# Tuning a minibinder against a phospholipid transport protein

The target is the phospholipid transport system transporter-binding protein from an unclassified Candidatus Kentron.

Target sequence: MTETVANADLRAAGQGKFSLSGELTFASVPYLWRKGKYPFPDADRVALDLGEVTHSDSAGLALMLEWLRQSRIRSAALEFRNVPKQMLSLARTAGIDSLLRPSEPRINHPPMRKS

Starting minibinder: MSKDEKIVEKIVEEVLKGYPDYPDLGKIIYLFELLPNVDSAKIKRLIKKAMKKYIKLIKKELEQ

The predicted pose of the binder on its target:
């Protein structure tokens, strides 16, 4: 069987910024998952640019939610940027589009901590 | 039903009955990755149902 691939890639763009590209699907998300449950550094803020994501299914949404959950466990602010319209539409159907948008700050944030 | 399909069905049922808080995303994705030779229509539907439940549970957690 050819290893063609996971058509998705996560790369560092410096200073807590990351870029995700390709398709986020049941076929590709497992390869991203092998990088660990939370592939970002121990930093207070991480920005994840989704602008090069070409397509997503529910596996891609689930991965974004899992990374968001993991960021909150670590008291880190994970922000999604440039979420593609197709992905926002899928997220709206699943009732989670507000979780992918950069939105209003929470009034009673716990203090940010390095961990 | 083949032996492999019975194993997959049991794992999907475990995920659906799952941990009360956080079903294991890796198990759901791992099942889909491992089953290129199974009758994928029925098994893919079950895996997608498990993913939908996972998203629902995580949504609840994140909105609290």

All the structures and changes in binding below come from computation, not measurement.

## Around the target's P30 and A62

The first mutant is I29E, and predicted affinity for the target worsens. The binder's I29, on its second helix, lies against the target's V29 and P30. Glutamate leaves both and rests against the target's W33 instead. A charged side chain is probably a poor partner for this nonpolar patch, and the starting design remains the baseline.

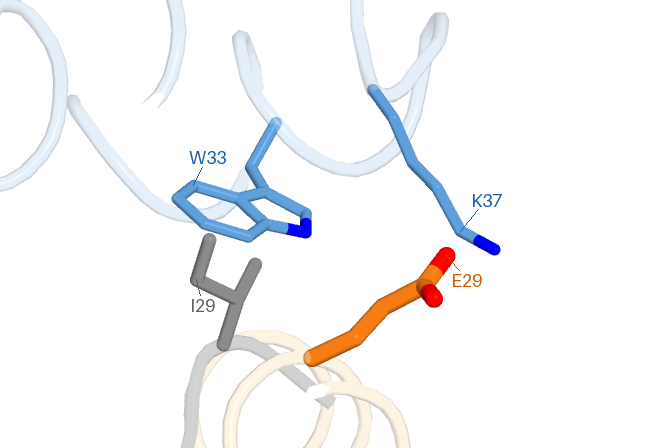
I29E near the target's W33 and K37, with the old binder laid onto the new pose, the old side chain in gray, the new one in orange and target residues in blue. These views use one predicted model apiece and draw its polar contacts as dashes; the text goes by what most predictions agree on, which may be fewer bonds.

With Y54F, on the third helix, predicted binding stays about where it was. Tyrosine touches the target's A62 and hydrogen-bonds to its E66. Phenylalanine keeps the first contact but lacks the hydroxyl for the second, and the binder's E33 also loses its salt bridge to the target's R34. Neither polar link seems essential here. The baseline is unchanged.

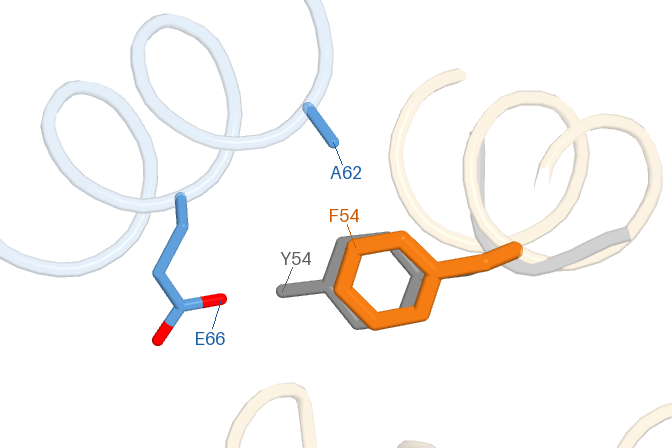
Y54F beside the target's A62 and E66.

L25S+M51H+K59Q is likely detrimental to binding and is dropped. The binder's L25 spans the target's W33, A62 and E66, while the small serine reaches only W33. Histidine at 51 gives up the target's A59 and A62 and hydrogen-bonds to S58. Glutamine at 59 stays by the target's I96, reaches L99 and bonds to the backbone of G95. The new hydrogen bonds may not repay the lost nonpolar contact, though no single swap can be blamed.

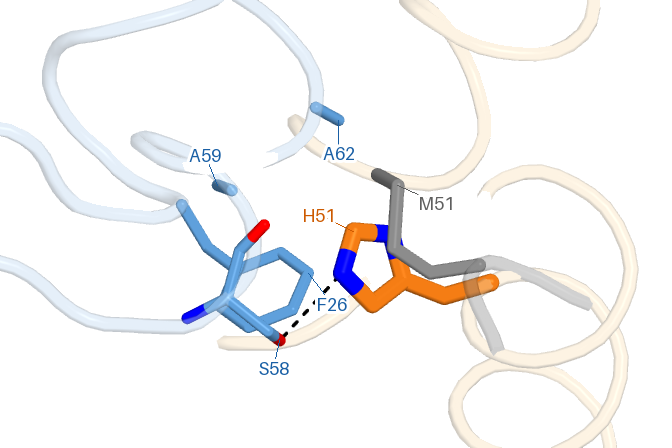
M51H among the target's F26, S58, A59 and A62.

## Beside the target's F26

According to the structural model, F32M increases binding. Phenylalanine at this second-helix position touches only the target's F26. Methionine keeps that contact and extends to V29, P30 and A59, presumably because a flexible chain can follow a surface that a rigid ring cannot. Although the binder's L62 slips off the target's L65, this mutant becomes the baseline.

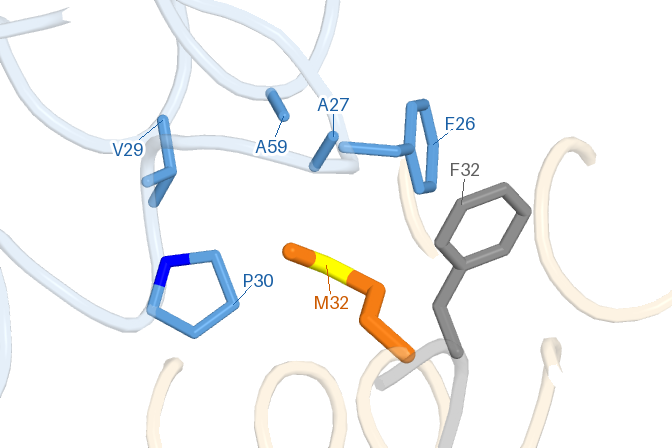
F32M with the target's F26, A27, V29, P30 and A59.

Next is M51E, and predicted affinity falls sharply. The binder's M51 reaches from the third helix to the target's F26, S58, A59 and A62. Glutamate loses A62 but hydrogen-bonds to S58 and the backbone of A59. Those bonds probably cannot cover the cost of pulling a charge out of water with no positive partner waiting. Methionine stays.

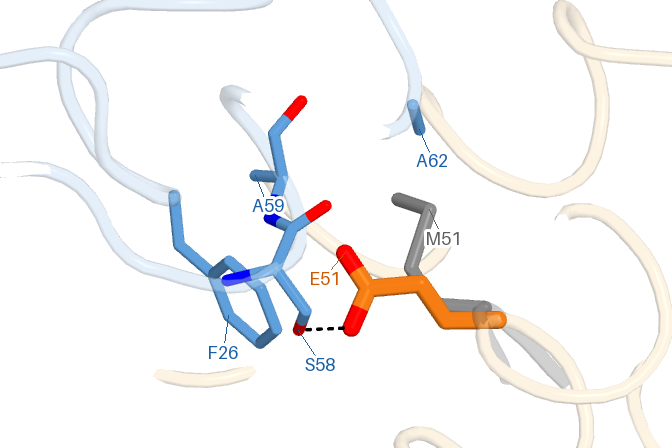
M51E among the target's F26, S58, A59 and A62.

## Along the target's helices

With I29K+Y54E+I58V, computed binding goes down a long way. In the baseline, the binder's I29 covers the target's V29, P30 and W33, Y54 meets A62 and E66, and I58 lies along L65 and R69. The mutant cannot be placed reliably on the target, so there are no new contacts to read. Lysine on a nonpolar patch and glutamate near the target's E66 are both plausible liabilities. None of the swaps is kept.

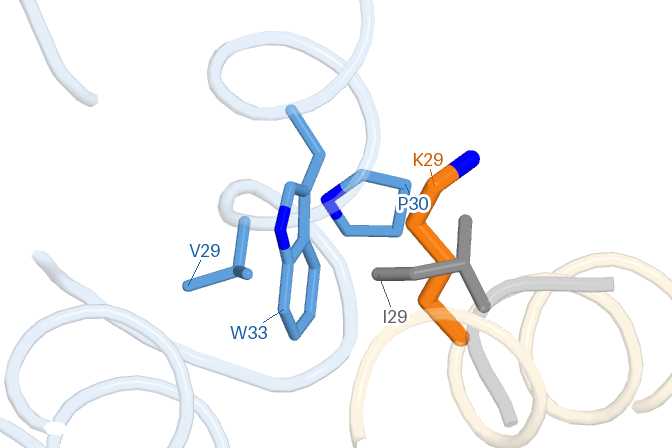
I29K with the target's V29, P30 and W33.

I29W+M32W+Y54R is expected to hurt binding, so the baseline holds. Tryptophan at 29 keeps the isoleucine's partners and adds the target's L63, but tryptophan at 32 retreats to F26 alone, like the earlier phenylalanine. Arginine at 54 forms a salt bridge with the target's E66 while coming close to the like-charged R69. The binder's Y22 and L25 also lose the target's R69 and W33, respectively, so the extra bulk may be disturbing the wider fit.

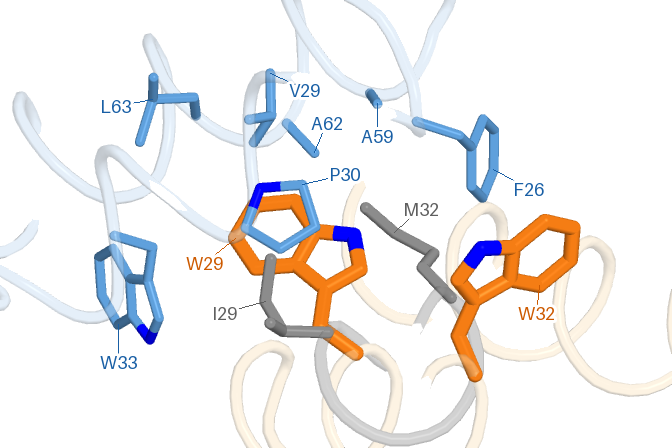
I29W and M32W with the target's F26, V29, P30, W33, A59, A62 and L63.

The model has L25F+M51V+Y54F increasing binding, and all three swaps enter the baseline. Phenylalanine at 25 keeps the target's W33, A62 and E66 and adds L63. The shorter valine at 51 touches just F26 and S58, and phenylalanine at 54 again holds A62 without the hydrogen bond. Elsewhere, the binder's I58 gains the target's E66, and its L62 regains L65. Y54F was neutral alone, which points toward the other swaps or the combination: perhaps a larger residue at 25 pairs well with a smaller one at 51.

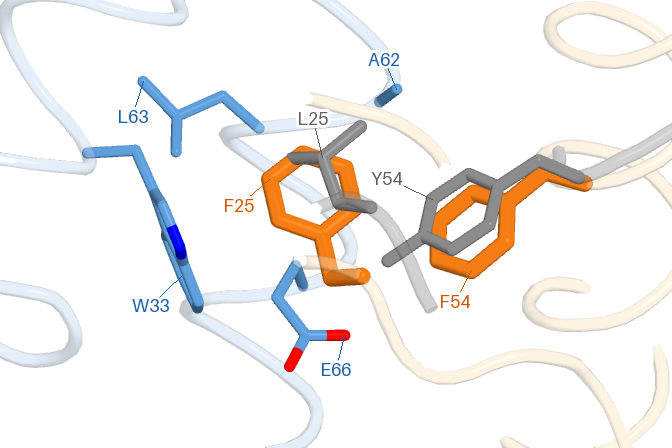
L25F and Y54F with the target's W33, A62, L63 and E66.

## From F26 to W33 on the target

The subtle swap I47L lowers predicted affinity and is discarded. The binder's I47, on the third helix, rests against the target's F26, which leucine only grazes. The binder's I58 also loses the target's E66. Isoleucine and leucine are the same size, so the position of the branch appears to matter for meeting this ring.

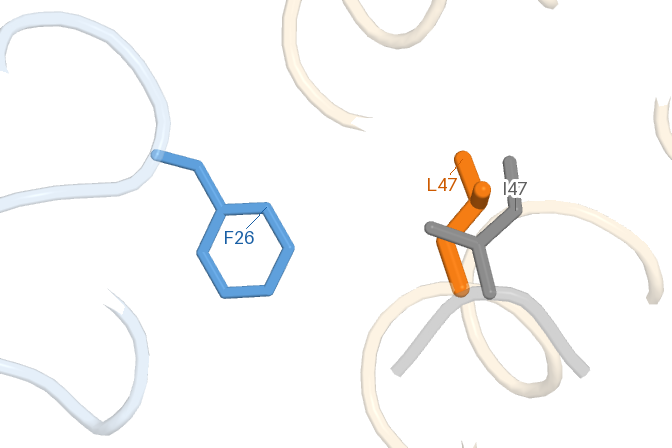
I47L next to the target's F26.

Under F25L+I29V+L35V, modelled binding goes down, and the baseline stands. All three swaps shrink a nonpolar side chain on the second helix. Leucine at 25 keeps the phenylalanine's partners, but valine at 29 no longer reaches the target's V29, and valine at 35 loses the leucine's hold on F26. A new backbone hydrogen bond from the binder's P23 to the target's R69 apparently does not make up for the thinner coverage.

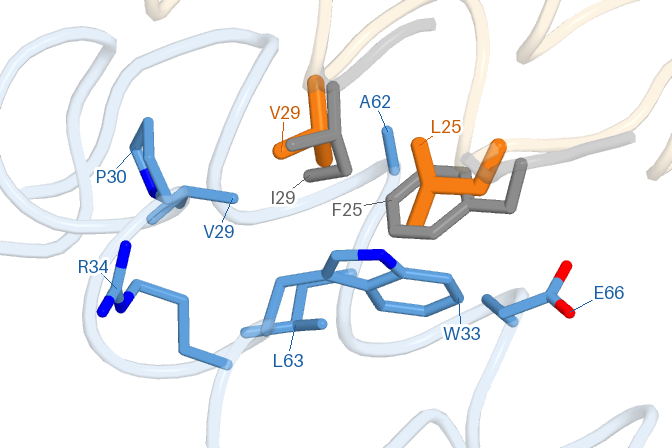
F25L and I29V with the target's V29, P30, W33, R34, A62, L63 and E66.

F25L+E33D+K59R is likely to weaken binding and is also set aside. This time leucine at 25 loses the target's L63. Aspartate at 33 preserves both the contact with the target's P30 and the salt bridge to R34. Arginine at 59 stays on the target's G95 and I96 and bonds to the G95 backbone, but lets go of L99. Both mutants containing F25L fare worse, which suggests a preference for the ring without isolating it.

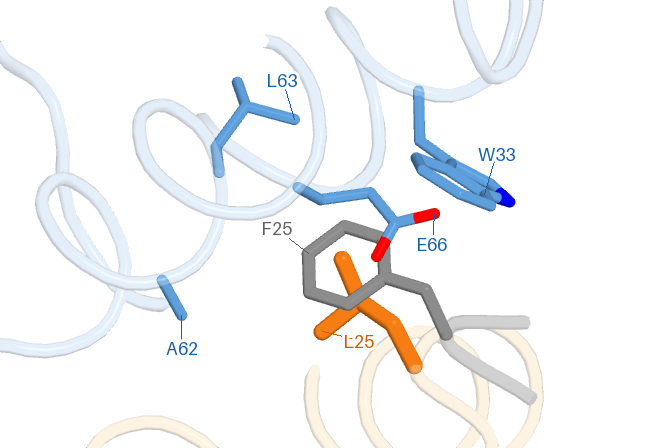
F25L with the target's W33, A62, L63 and E66.

In the model, K48R leaves binding essentially unaffected. The binder's K48 leans on the target's F26 from the third helix, while arginine keeps the charge and hardly brushes the ring. This contact seems to matter less than that of the neighboring I47. The baseline keeps lysine.

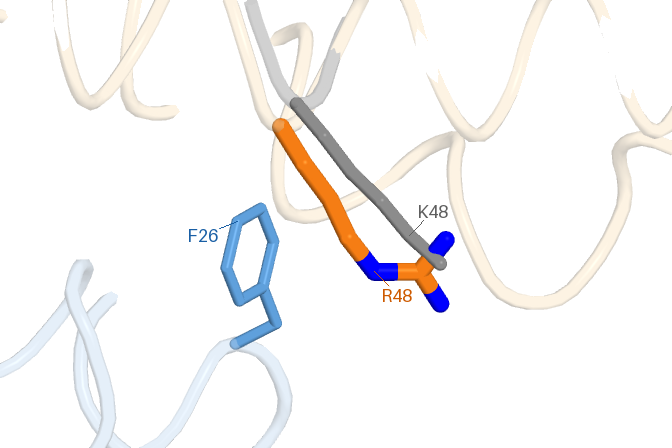
K48R next to the target's F26.

For M32G, predicted affinity drops steeply. Without a side chain, position 32 abandons the target's V29, P30 and A59 and is left with only a faint touch on F26. That probably opens a gap in the interface, and glycine also tends to destabilize helices. Methionine is retained.

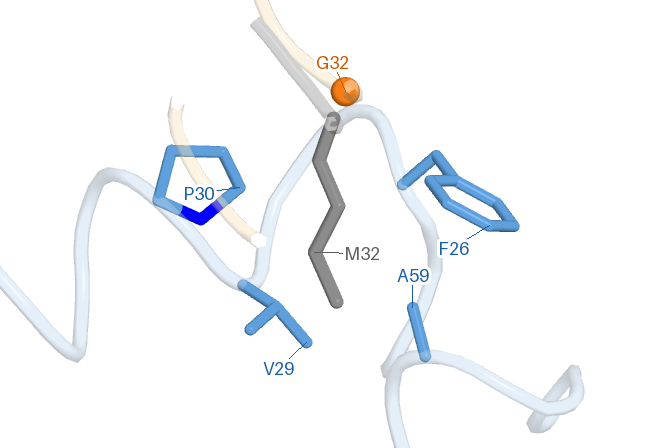
M32G with the target's F26, V29, P30 and A59.

With V51F, expected binding falls a long way. The ring reaches the target's A59 and A62 and keeps S58, but loses the valine's contact with F26. The binder's K52 and I55 pick up the target's S58 and L61, respectively. Across on the second helix, however, M32 loses the target's V29 and A59, and E33 loses P30. The ring seems to act as a wedge, making its own contacts at the expense of others. Valine stays.

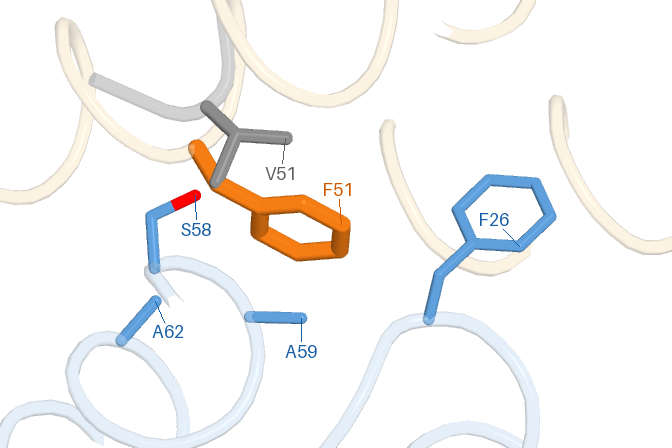
V51F among the target's F26, S58, A59 and A62.

## The target's E66 and its neighbors

I58F is likely detrimental relative to the baseline. The binder's I58, on the third helix, lies across the target's L65, E66 and R69. Phenylalanine keeps L65 and E66 but misses R69, perhaps because a flat, rigid ring fits this stretch of helix less well. The swap is not carried forward.

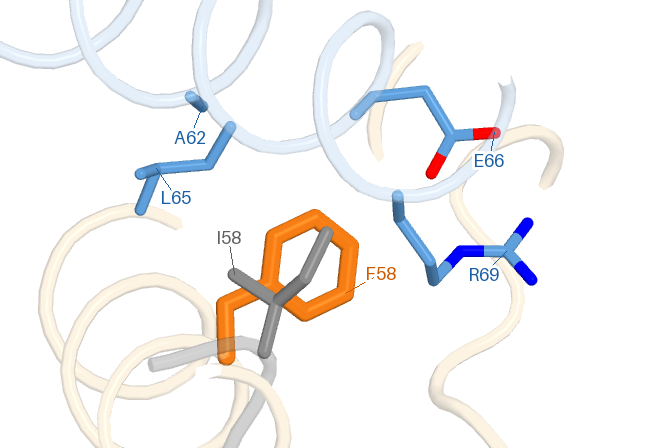
I58F with the target's A62, L65, E66 and R69.

The structural model says F25M+I29Q+K48E decreases binding, so it too is dropped. Methionine at 25 loses the target's A62 and L63. Glutamine at 29 leaves V29 and P30 and touches only W33, much as glutamate did. Glutamate at 48 merely skims the target's F26 and S58. The binder's I28 and M32 gain the target's W33, but its E33 loses the salt bridge to R34. Reduced nonpolar coverage from 25 and 29 is a reasonable suspect.

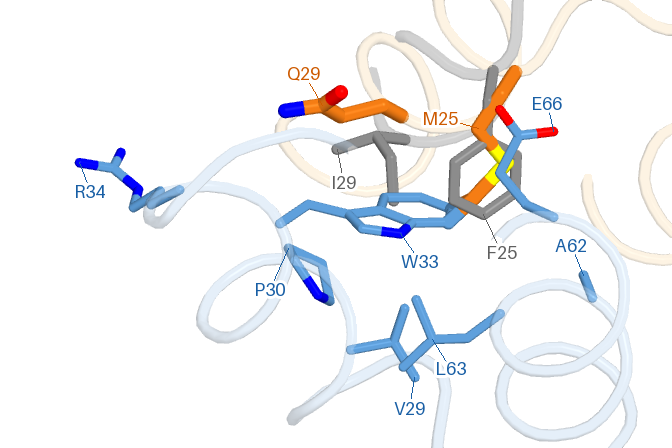
F25M and I29Q with the target's V29, P30, W33, R34, A62, L63 and E66.

Then comes I58R, with predicted affinity roughly maintained. Like isoleucine, arginine lies along the target's L65 and R69, and it forms a salt bridge with E66. Its charge also sits close to that of the target's R69, so attraction and repulsion may cancel. The baseline keeps isoleucine.

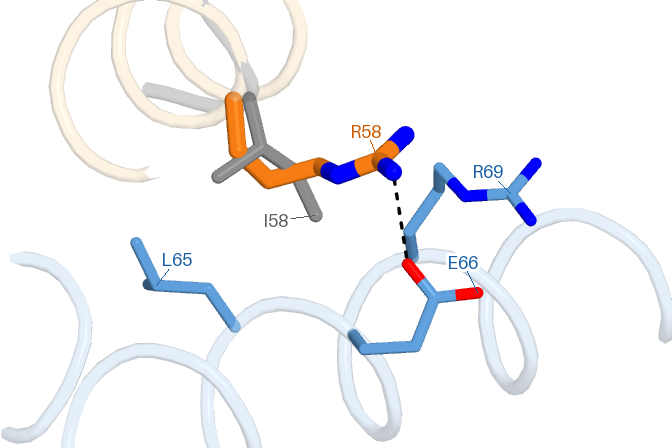
I58R with the target's L65, E66 and R69.

## The target's G95 and the binder's second helix

K59P sends computed binding down and is not kept. The binder's K59 lays its long chain over the target's G95, I96 and L99. Proline reaches none of them and touches L65 instead. It also lacks the backbone hydrogen that a helix needs, so it may distort the third helix. Consistent with a shift, the binder's I55 gains the target's L61 while its I58 loses E66.

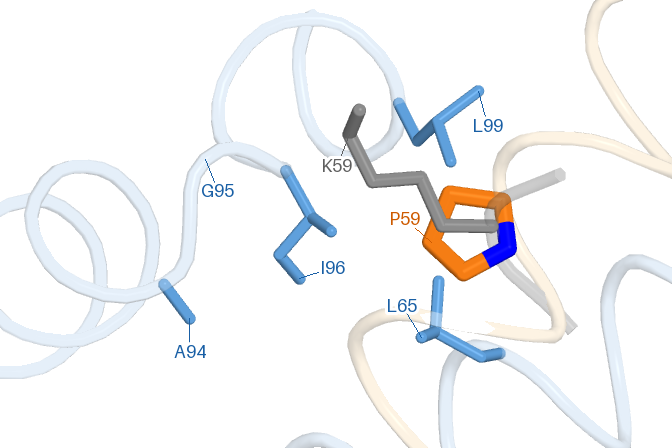
K59P with the target's L65, A94, G95, I96 and L99.

Y30T is predicted to benefit binding and becomes the baseline. Position 30 is on the binder's second helix, and neither tyrosine nor threonine makes a lasting contact with the target there. The contacts do not explain this gain.

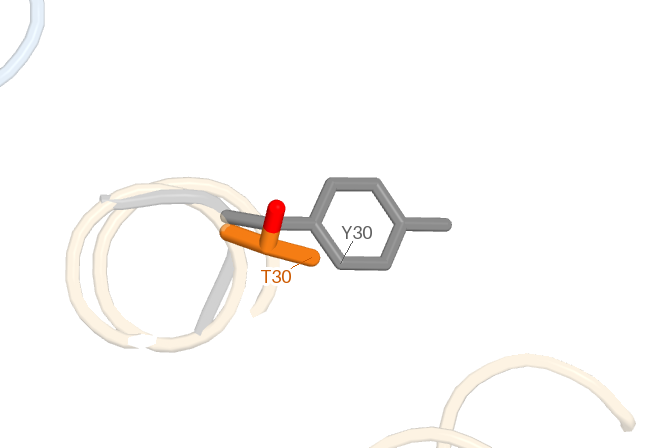
Y30T, with no target residue close enough to be drawn.

## The whole interface

The best design combines L25F+Y30T+F32M+M51V+Y54F. It is predicted to bind far better than the start, and its interface is modelled with confidence.

Final minibinder: MSKDEKIVEKIVEEVLKGYPDYPDFGKIITLMELLPNVDSAKIKRLIKKAVKKFIKLIKKELEQ

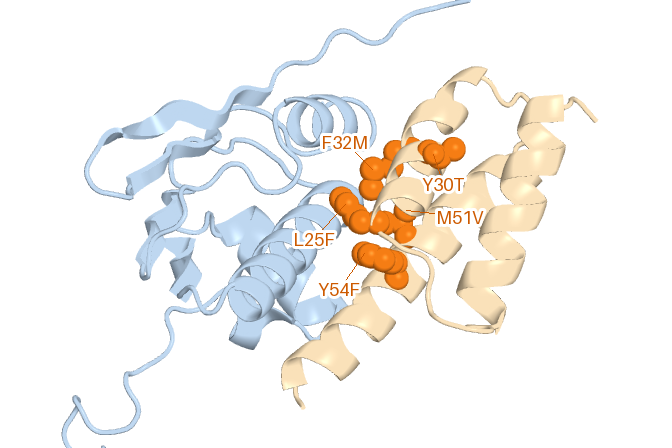
The final complex, with the target in pale blue, the binder in pale orange and the side chains that differ from the start as orange spheres.

The predictions favor a closely fitted nonpolar surface over the target's F26, V29, P30, W33, A59, A62 and L63. On the binder's second helix, that means flexible methionine at 32, where rings reach less and glycine is costly, isoleucine at 29, and probably phenylalanine at 25. The binder's L35 and I47 help surround the target's F26, and even leucine falls short at 47. Position 51 suits a modest nonpolar residue such as valine.

Farther along the third helix, the favored design keeps isoleucine at 58, though arginine does about as well. It also keeps a long side chain at 59 over the target's G95 and I96, while the untested I55 and L62 cover the target's helix from S58 to R72. Position 48 accepts lysine or arginine, and 54 does not appear to need its hydroxyl.

The models argue against negative charge at the binder's 29 or 51, a bulky ring at 51 or 58, and proline at 59. On this target, a new hydrogen bond or salt bridge is generally not expected to make up for lost nonpolar fit.